Substitutions in an antibody Fv against ParE

The target is the plasmid stabilization protein ParE from Caulobacter.

Target sequence: MGFRLSRKADEDIIRLYVEGAGQFGEAQAERYYADLRRTLSVLAAYPFAAREHTELRPPVRIHPFRSHIIVYVVDGEDILILRVRHALEDWQRDPR

Starting Fv sequence: VH: QITLKESGPTLVKPTQTLTLTCTVSGFSLTSSGVHWIRQPPGKALEWLGVILGNGDKLYNAAFMSRLTITKDNSKNQVVLTMNNMDPVDTATYYCARTEGYNLYFDYWGQGTLVTVSS VL: DIQMTQSPSSLSASVGDRVTITCKASQDISSSLAWYQQKPGKAPKLLIYDDSTRFTGVPDRFSGSGYGTDFTFTISSLQPEDIATYFCQQYFLKPLTFGQGTKLEIK

Predicted structure:
């Protein structure tokens, strides 16, 4: 079981890296990115560990990762990462 | 050693604008978020908003119409401006820090009591 | 907004007692919860983040546990210097919200 990134999730990850590198330096941004990818692999191995948030339409699974949230769904044998948003954005209004 | 300290007027009349300054030391405002949080007497703490390291500002929707947070990275200062003060805005106002990619507050200022009355 | 409800509002205990404070979130916040200690007239201090991780320098008698909506903060053996108000904070989504606090006193 693996993970796939939506186009928006891929763009989200690029943005968080570029912004983090500018704010905190490349070393910290690289470590954060590596930790994020490790977390995505863990979610792929245990896709039901995060509870489904049915209050969102359509329902998604939310996993917090430090200052971000990972939005995903189970898609067959893989998980599909829909978004990786900053937790303090209005992500609940636009989760997909 | 990391410190934050709030300063500004302690008494404000209704309808006036409150301006508070948080002066920080021991860290860079470019790599940390500085939040404003207040506590009305006998009530829970209320989050007002944050200015992030990159300058982005995020506000509690309940206050965003009258709240502005700005900073000067070179002066180590973060400024809260809150318009149209009312007696219900009487509270102890704190600034607090989030470092890097964290959203919990590792250091807080001592707080300053602001009283809004005629 | 996510409401954080603490219990009890106040608590009186003896030195050496095990003290438990709970915090309940109005919706699932996963593990995005911190605990703070605030002594009278002093700035709050971070004790626990990510529901169960102790902040640097925090004695191991302080612990946290929970997930989702129900969280517990424990002092395993109360010390005299632990007189304070303790409060939780969620950081799952904006606005950041706090429990109303629990005043802890020594008998």
């Amino acid at each position: 079981m693996g993970f796939r990134l939506s186009r928006k999730a891929d763009e989200d990850i690029i943005r968080l890296y570029v912004e983090g590198a500018g704010q905190f330096g490349e070393a910290q941004a690289e470590r954060y990115y590596a930790d994020l990818r490790r977390t995505l692999s863990v979610l792929a191995a245990y896709p039901f560990a995060a509870r489904e948030h049915t209050e969102l339409r359509p329902p998604v699974r939310i996993h917090p990762f430090r200052s971000h949230i990972i939005v995903y769904v189970v898609d067959g044998e893989d998980i599909l990462i829909l978004r990786v948003r900053h937790a303090l954005e209005d992500w609940q209004r636009d989760p997909r | 050693q990391i410190t934050l300290k709030e300063s500004g007027p302690t008494l404000v009349k209704p309808t006036q604008t409150l301006t508070l300054t948080c002066t920080v030391s021991g860290f860079s405002l470019t790599s940390s978020g500085v939040h404003w949080i207040r506590q009305p007497p006998g009530k829970a703490l209320e989050w007002l908003g944050v200015i992030l390291g990159n300058g982005d500002k995020l506000y509690n929707a309940a206050f965003m119409s009258r709240l502005t947070i700005t900073k000067d990275n070179s002066k180590n200062q973060v400024v809260l401006t809150m318009n149209n003060m009312d007696p219900v805005d009487t509270a102890t106002y704190y600034c607090a820090r989030t470092e890097g990619y964290n959203l919990y507050f590792d250091y807080w200022g001592q707080g300053t009591l602001v009283t809004v009355s005629s | 907004d996510i409401q954080m409800t603490q219990s009890p509002s106040s608590l009186s205990a003896s030195v050496g007692d095990r003290v438990t404070i709970t915090c309940k979130a109005s919706q699932d916040i996963s593990s995005s919860l911190a605990w703070y200690q605030q002594k009278p007239g002093k700035a709050p201090k971070l004790l626990i983040y990510d529901d169960s991780t102790r902040f640097t320098g925090v004695p191991d008698r302080f612990s946290g546990s929970g997930y989702g909506t129900d969280f517990t903060f424990t002092i395993s053996s109360l010390q005299p210097e632990d007189i304070a108000t303790y409060f939780c904070q969620q950081y799952f989504l904006k606005p950041l919200t706090f429990g109303q606090g629990t005043k802890l006193e020594i008998k």

Every structure and binding effect described here is a computational prediction, not a measurement.

The H:G53F, L:S32I variant is predicted to be a much weaker binder than the starting Fv. (H: and L: mark the heavy and light chains, each numbered sequentially; unprefixed residues are ParE's.) H:Gly53 in CDR-H2 only grazes Gln23, and L:Ser32 in CDR-L1 only grazes Pro64. Both gain bulk, but the candidate has no reliable pose and neither substitution can be singled out. The start remains the working design, which changes only when a candidate improves on it.

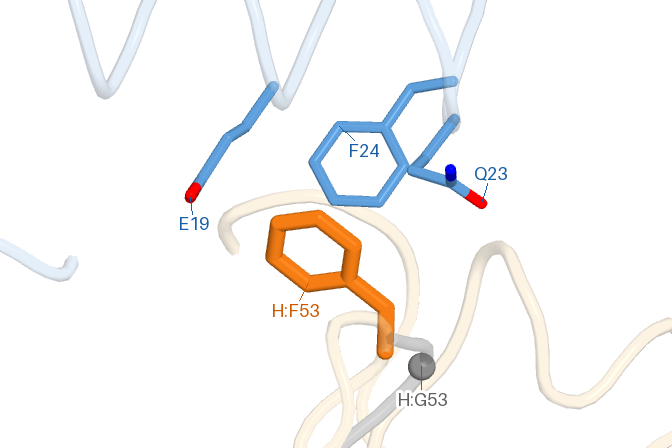
H:G53F is shown with Glu19, Gln23 and Phe24, with the old residue gray, the new one orange and the target's residues blue. In every panel, a dashed line is a polar contact in that particular model; the text follows the consensus of the predictions, so the two can differ.

The H:Y101D, L:L96I mutant looks like a large step backward in predicted binding. H:Tyr101 in CDR-H3 rests against Gly20, Phe24, Tyr32 and Arg66 and hydrogen-bonds to Ser67, while L:Leu96 in CDR-L3 touches Leu88. The candidate cannot be placed with confidence. A short, charged aspartate seems ill suited to the tyrosine's aromatic neighbors, though the isoleucine may contribute too.

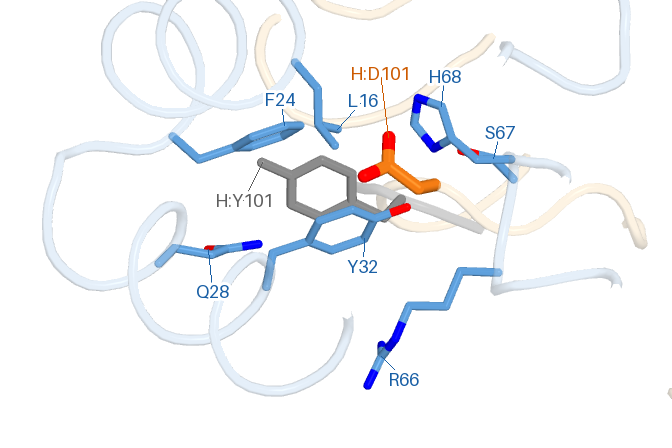
H:Y101D is shown with Phe24, Tyr32, Arg66 and Ser67.

Pairing H:G53K with L:S30Y greatly weakens computed affinity for the target. L:Ser30 in CDR-L1 lies against Pro64, on a ParE strand, and H:Gly53 sits beside Gln23. Either larger side chain might crowd its neighbor, but there is no trustworthy pose to confirm this.

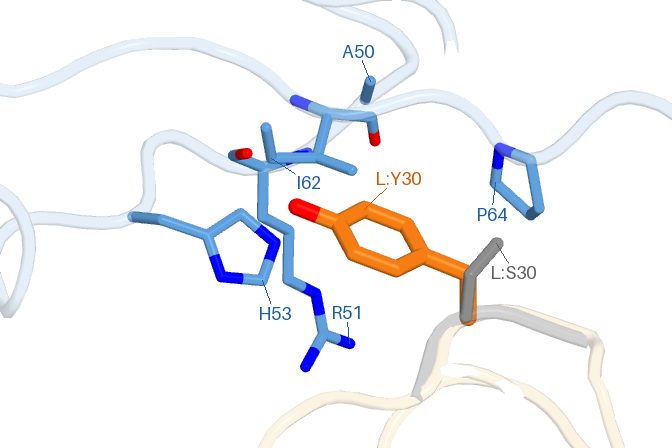
L:S30Y is laid onto the working design's pose, with Arg51, His53, Ile62 and Pro64.

Applied to the working design, H:Y101W with H:L103N strongly disfavors modelled binding. H:Leu103 in CDR-H3 contacts the loop residues Ser67 and Leu88. This candidate makes that greasy side chain polar while enlarging the nearby ring. No dependable complex emerges, and either change could be responsible.

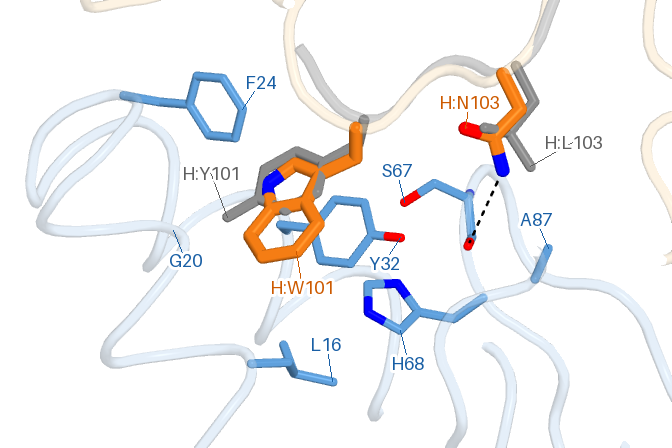
H:Y101W and H:L103N are shown with Phe24, Tyr32, Ser67 and Ala87.

For the H:L103E variant, binding is expected to deteriorate sharply. The pose is uncertain, but here only one residue changes. Glutamate probably cannot replace leucine's hydrophobic contact with Leu88, and burying a charge is costly.

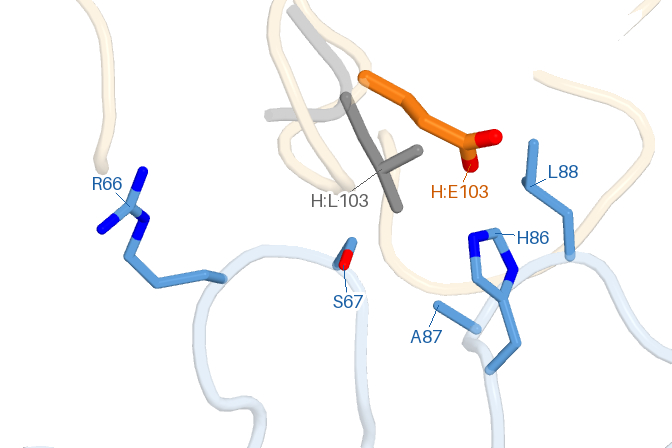
H:L103E is laid onto the working design's pose, with Arg66, Ser67 and Leu88.

The H:Y101W variant is a far weaker binder than the working design in the prediction. Tryptophan alone is thus enough to leave the Fv without a convincing pose, even with H:Leu103 intact. Being aromatic is apparently insufficient: the space by Gly20, Phe24 and Tyr32 may not fit a double ring.

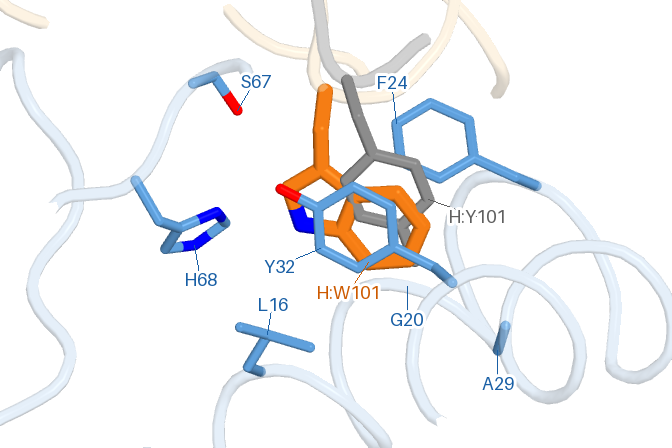
H:Y101W is shown with Gly20, Phe24, Tyr32 and Ser67.

The H:D56K, H:L58Y mutant looks like an improvement in computed binding. In CDR-H2, H:Asp56 has no steady partner, whereas H:Lys56 forms a salt bridge with Glu19 on a helix. H:Leu58 touches only Leu88, whereas H:Tyr58 also reaches Glu89. Elsewhere, H:Tyr101 picks up His68, and L:Asp28 and L:Phe92 let go of His53. Complementary charge and a broader packing surface are both plausible reasons, and the pair is carried forward.

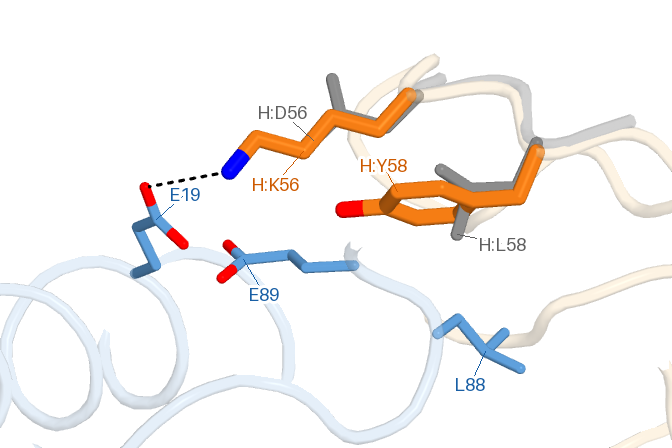
H:D56K and H:L58Y are shown with Glu19, Leu88 and Glu89.

H:G53N leaves predicted affinity about as it is. Unlike glycine, the asparagine hydrogen-bonds to Gln23 and leans on Phe24, and H:Tyr101 gains a hydrogen bond to Gln28. However, H:Asn54 loses its hold on Gln23, and the H:Lys56 salt bridge disappears. The gains and losses seem to cancel, and glycine stays.

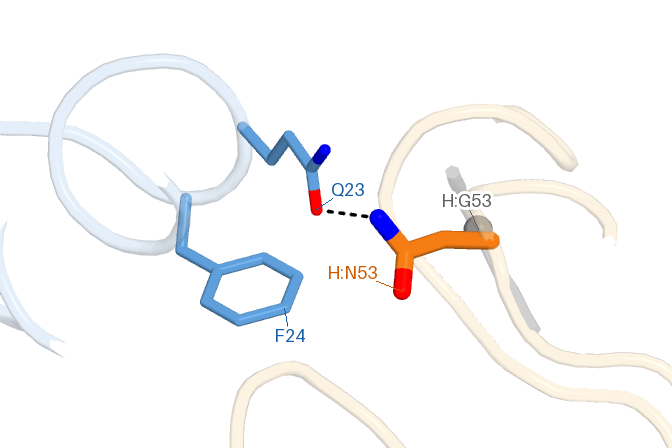
H:G53N is shown with Gln23 and Phe24.

Applied to the working design, H:Y101R with L:S32R is predicted to disfavor binding. H:Arg101 still meets Phe24 and Tyr32 but gives up the tyrosine's other contacts, including the hydrogen bonds to Ser67. H:Asn54 also loses its bond to Gln23. L:Arg32 reaches further than serine, lying against Pro64 and Arg66 and bonding to the latter's backbone, but this apparently cannot compensate.

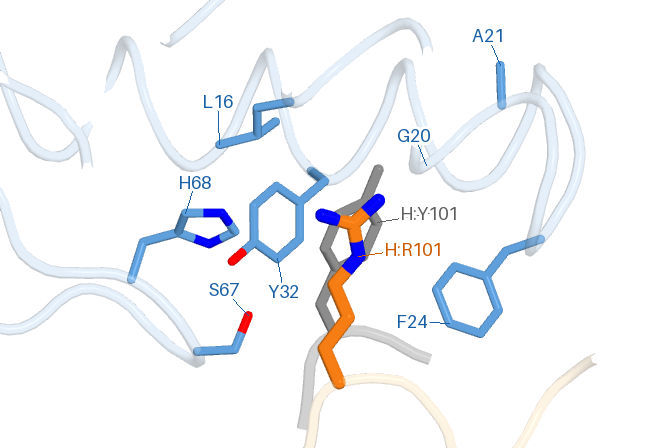
H:Y101R is shown with Gly20, Phe24, Tyr32 and Ser67.

For the H:K56Y, H:Y101K variant, modelled binding deteriorates severely. The candidate removes both the charge that pairs with Glu19 and the ring that sits against Phe24 and Tyr32. No reliable pose results, and the two effects cannot be separated.

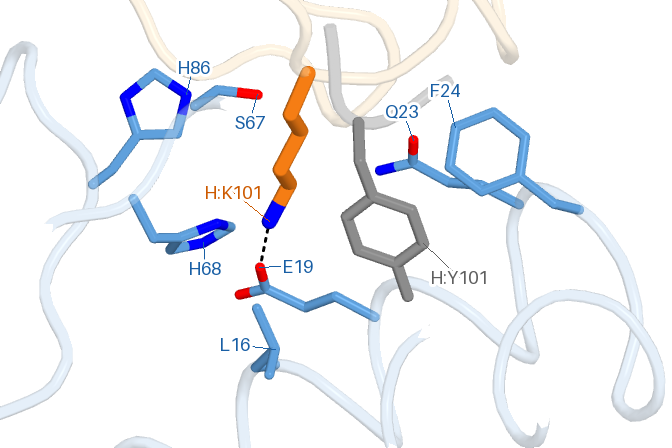
H:Y101K is shown with Glu19, Phe24, Ser67 and His68.

The L:S31V variant is predicted to be a stronger binder than the working design. L:Ser31 in CDR-L1 only brushes Pro64, valine makes no steady target contact, and H:Tyr101 loses His68, so the contacts do not explain the gain. An effect on the loop's shape is one possibility. L:Val31 joins the working design.

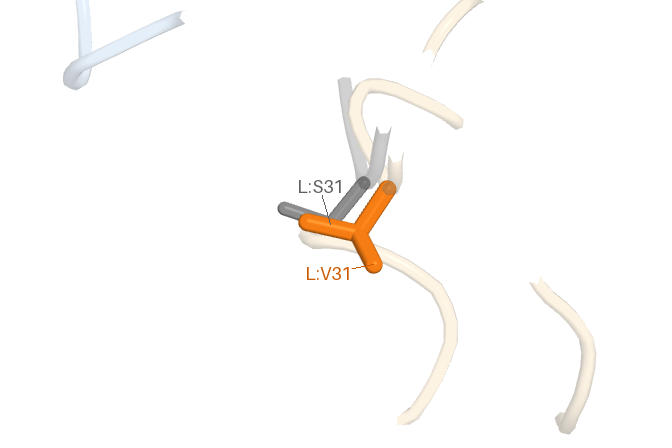
L:S31V is shown with no target residue close enough to draw.

The L:S32M mutant looks like a wash for computed affinity. Methionine extends to Pro64 and Arg66, where serine hardly reaches Pro64, but H:Tyr101 loses its own contact with Arg66. One contact may simply replace another, and the working design is unchanged.

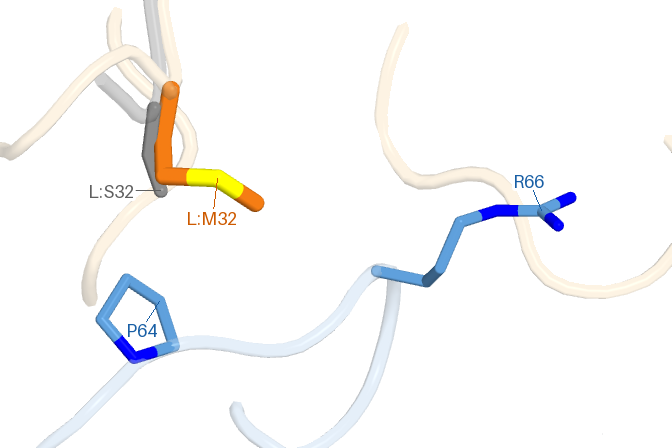
L:S32M is shown with Pro64 and Arg66.

Combining L:S32M with L:K94G improves predicted affinity for the target. Methionine again meets Pro64 and Arg66. In CDR-L3, L:Lys94 touches Leu88, bonds to its backbone and forms a salt bridge with Asp90; glycine trades all this for a hydrogen bond between its backbone and that of Ala87. Framework residue H:Trp47 now reaches Leu88, H:Tyr58 reaches His86 and L:Leu93 reaches Ile69, although L:Phe92 leaves Trp91.

Since L:S32M alone is about neutral, the gain points to L:K94G, possibly in cooperation with the methionine. Removing a side chain may let this ParE loop settle closer, which could be worth more than a salt bridge. Both substitutions are carried forward.

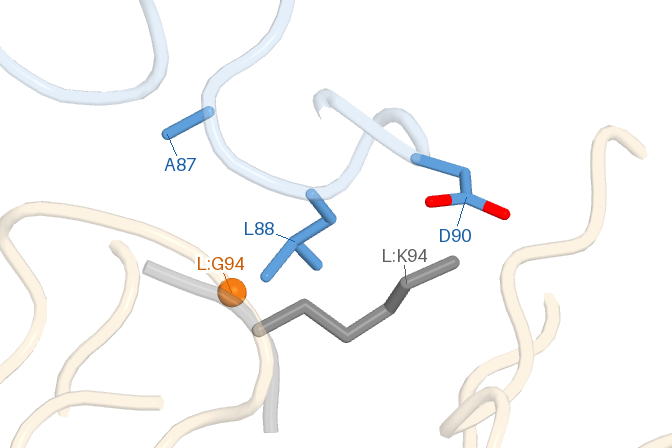
L:K94G is shown with Ala87, Leu88 and Asp90.

Applied to the working design, H:G100A is roughly binding-neutral in the model. H:Gly100 in CDR-H3 skims Phe24 and Gln28, and alanine makes firmer contact with Phe24. The extra methyl group seems to fit without adding much, and it is not kept.

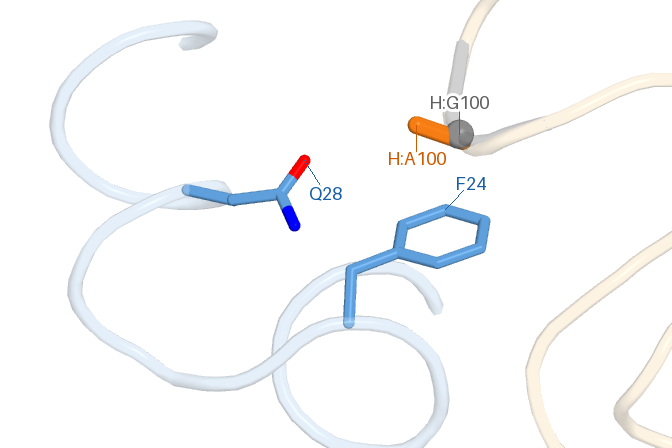
H:G100A is shown with Phe24 and Gln28.

For the L:G94D variant, binding is expected to deteriorate greatly. Aspartate touches Leu88, but the backbone bond to Ala87 goes, as does the contact between L:Leu93 and Ile69. H:Tyr101 also exchanges Arg66 for His68 and a further bond to Ser67. Like lysine, aspartate may hold the loop away, and its charge could additionally repel Glu89 and Asp90.

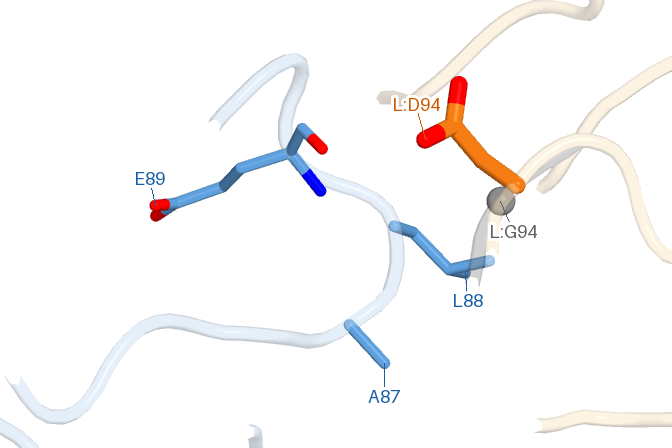
L:G94D is shown with Ala87, Leu88 and Glu89.

The H:Y101H, L:G94L mutant looks like a major step backward in predicted binding. Histidine offers Phe24 and Tyr32 a smaller, more polar ring, and leucine adds bulk where glycine bonds to Ala87. Either could hurt, but no credible pose is available to show how.

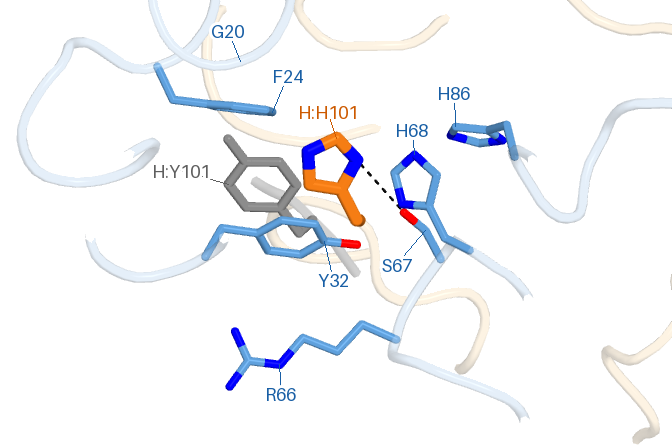
H:Y101H is shown with Phe24, Tyr32, Arg66 and Ser67.

H:Y58V together with H:Y101F sharply weakens computed affinity. Valine keeps Leu88 but loses His86 and Glu89, and H:Lys56 switches its salt bridge from Glu19 to Glu89. Phenylalanine retains Gly20, Phe24, Tyr32 and a hydrogen bond to Ser67, but exchanges Gln28 and Arg66 for His68. The cause may be valine's shorter reach, phenylalanine's lack of a hydroxyl, or both.

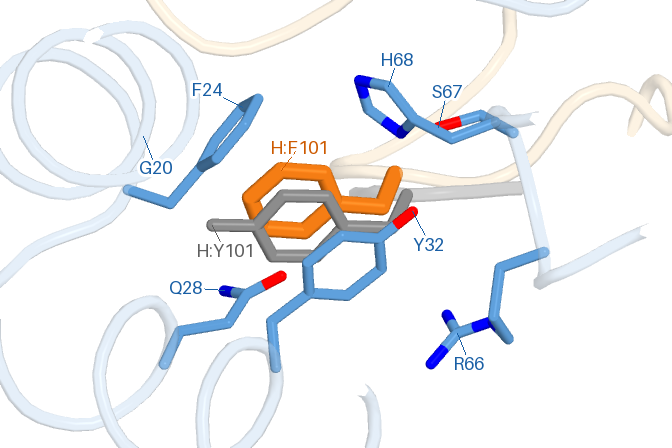
H:Y101F is shown with Phe24, Gln28, Tyr32, Arg66 and His68.

The best design of the series carries H:D56K, H:L58Y, L:S31V, L:S32M and L:K94G. It is predicted to bind far better than the start, with a confidently modelled interface.

Final sequence: VH: QITLKESGPTLVKPTQTLTLTCTVSGFSLTSSGVHWIRQPPGKALEWLGVILGNGKKYYNAAFMSRLTITKDNSKNQVVLTMNNMDPVDTATYYCARTEGYNLYFDYWGQGTLVTVSS VL: DIQMTQSPSSLSASVGDRVTITCKASQDISVMLAWYQQKPGKAPKLLIYDDSTRFTGVPDRFSGSGYGTDFTFTISSLQPEDIATYFCQQYFLGPLTFGQGTKLEIK

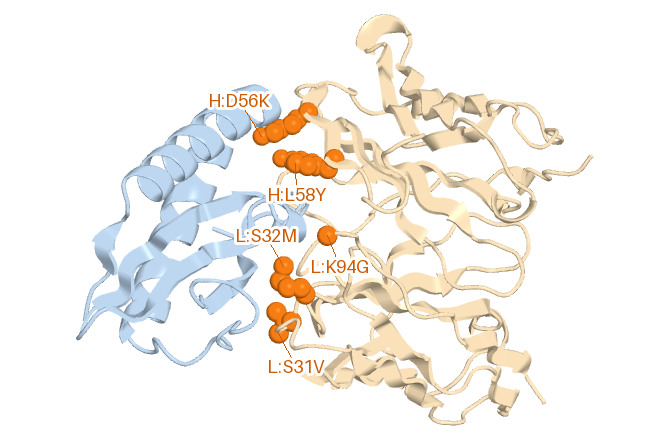
The whole final complex is shown with ParE pale blue, the Fv pale orange and the side chains that differ from the start as orange spheres.

Against ParE's helical surface, the predictions favor tyrosine at H:101, resting on Gly20, Phe24 and Tyr32 while its backbone bonds to Ser67. Every candidate that replaces it fares worse, although only tryptophan is tested alone. Nearby, H:Gly53 and H:Asn54 hydrogen-bond to Gln23. A positive H:Lys56 facing Glu19 and an aromatic H:Tyr58 over His86, Leu88 and Glu89 are favored as a pair.

Around Leu88, the predictions favor hydrophobic side chains, as supplied by H:Trp47, H:Leu103 and L:Leu96, with glycine at L:94 allowing a backbone bond to Ala87. In CDR-L1, valine is preferred at L:31 for reasons the contacts do not reveal, and methionine is accepted at L:32 beside Pro64 and Arg66. The clearest things to avoid are tryptophan at H:101 and an acidic side chain at H:103 or L:94. Added contacts that displace existing ones bring little predicted benefit.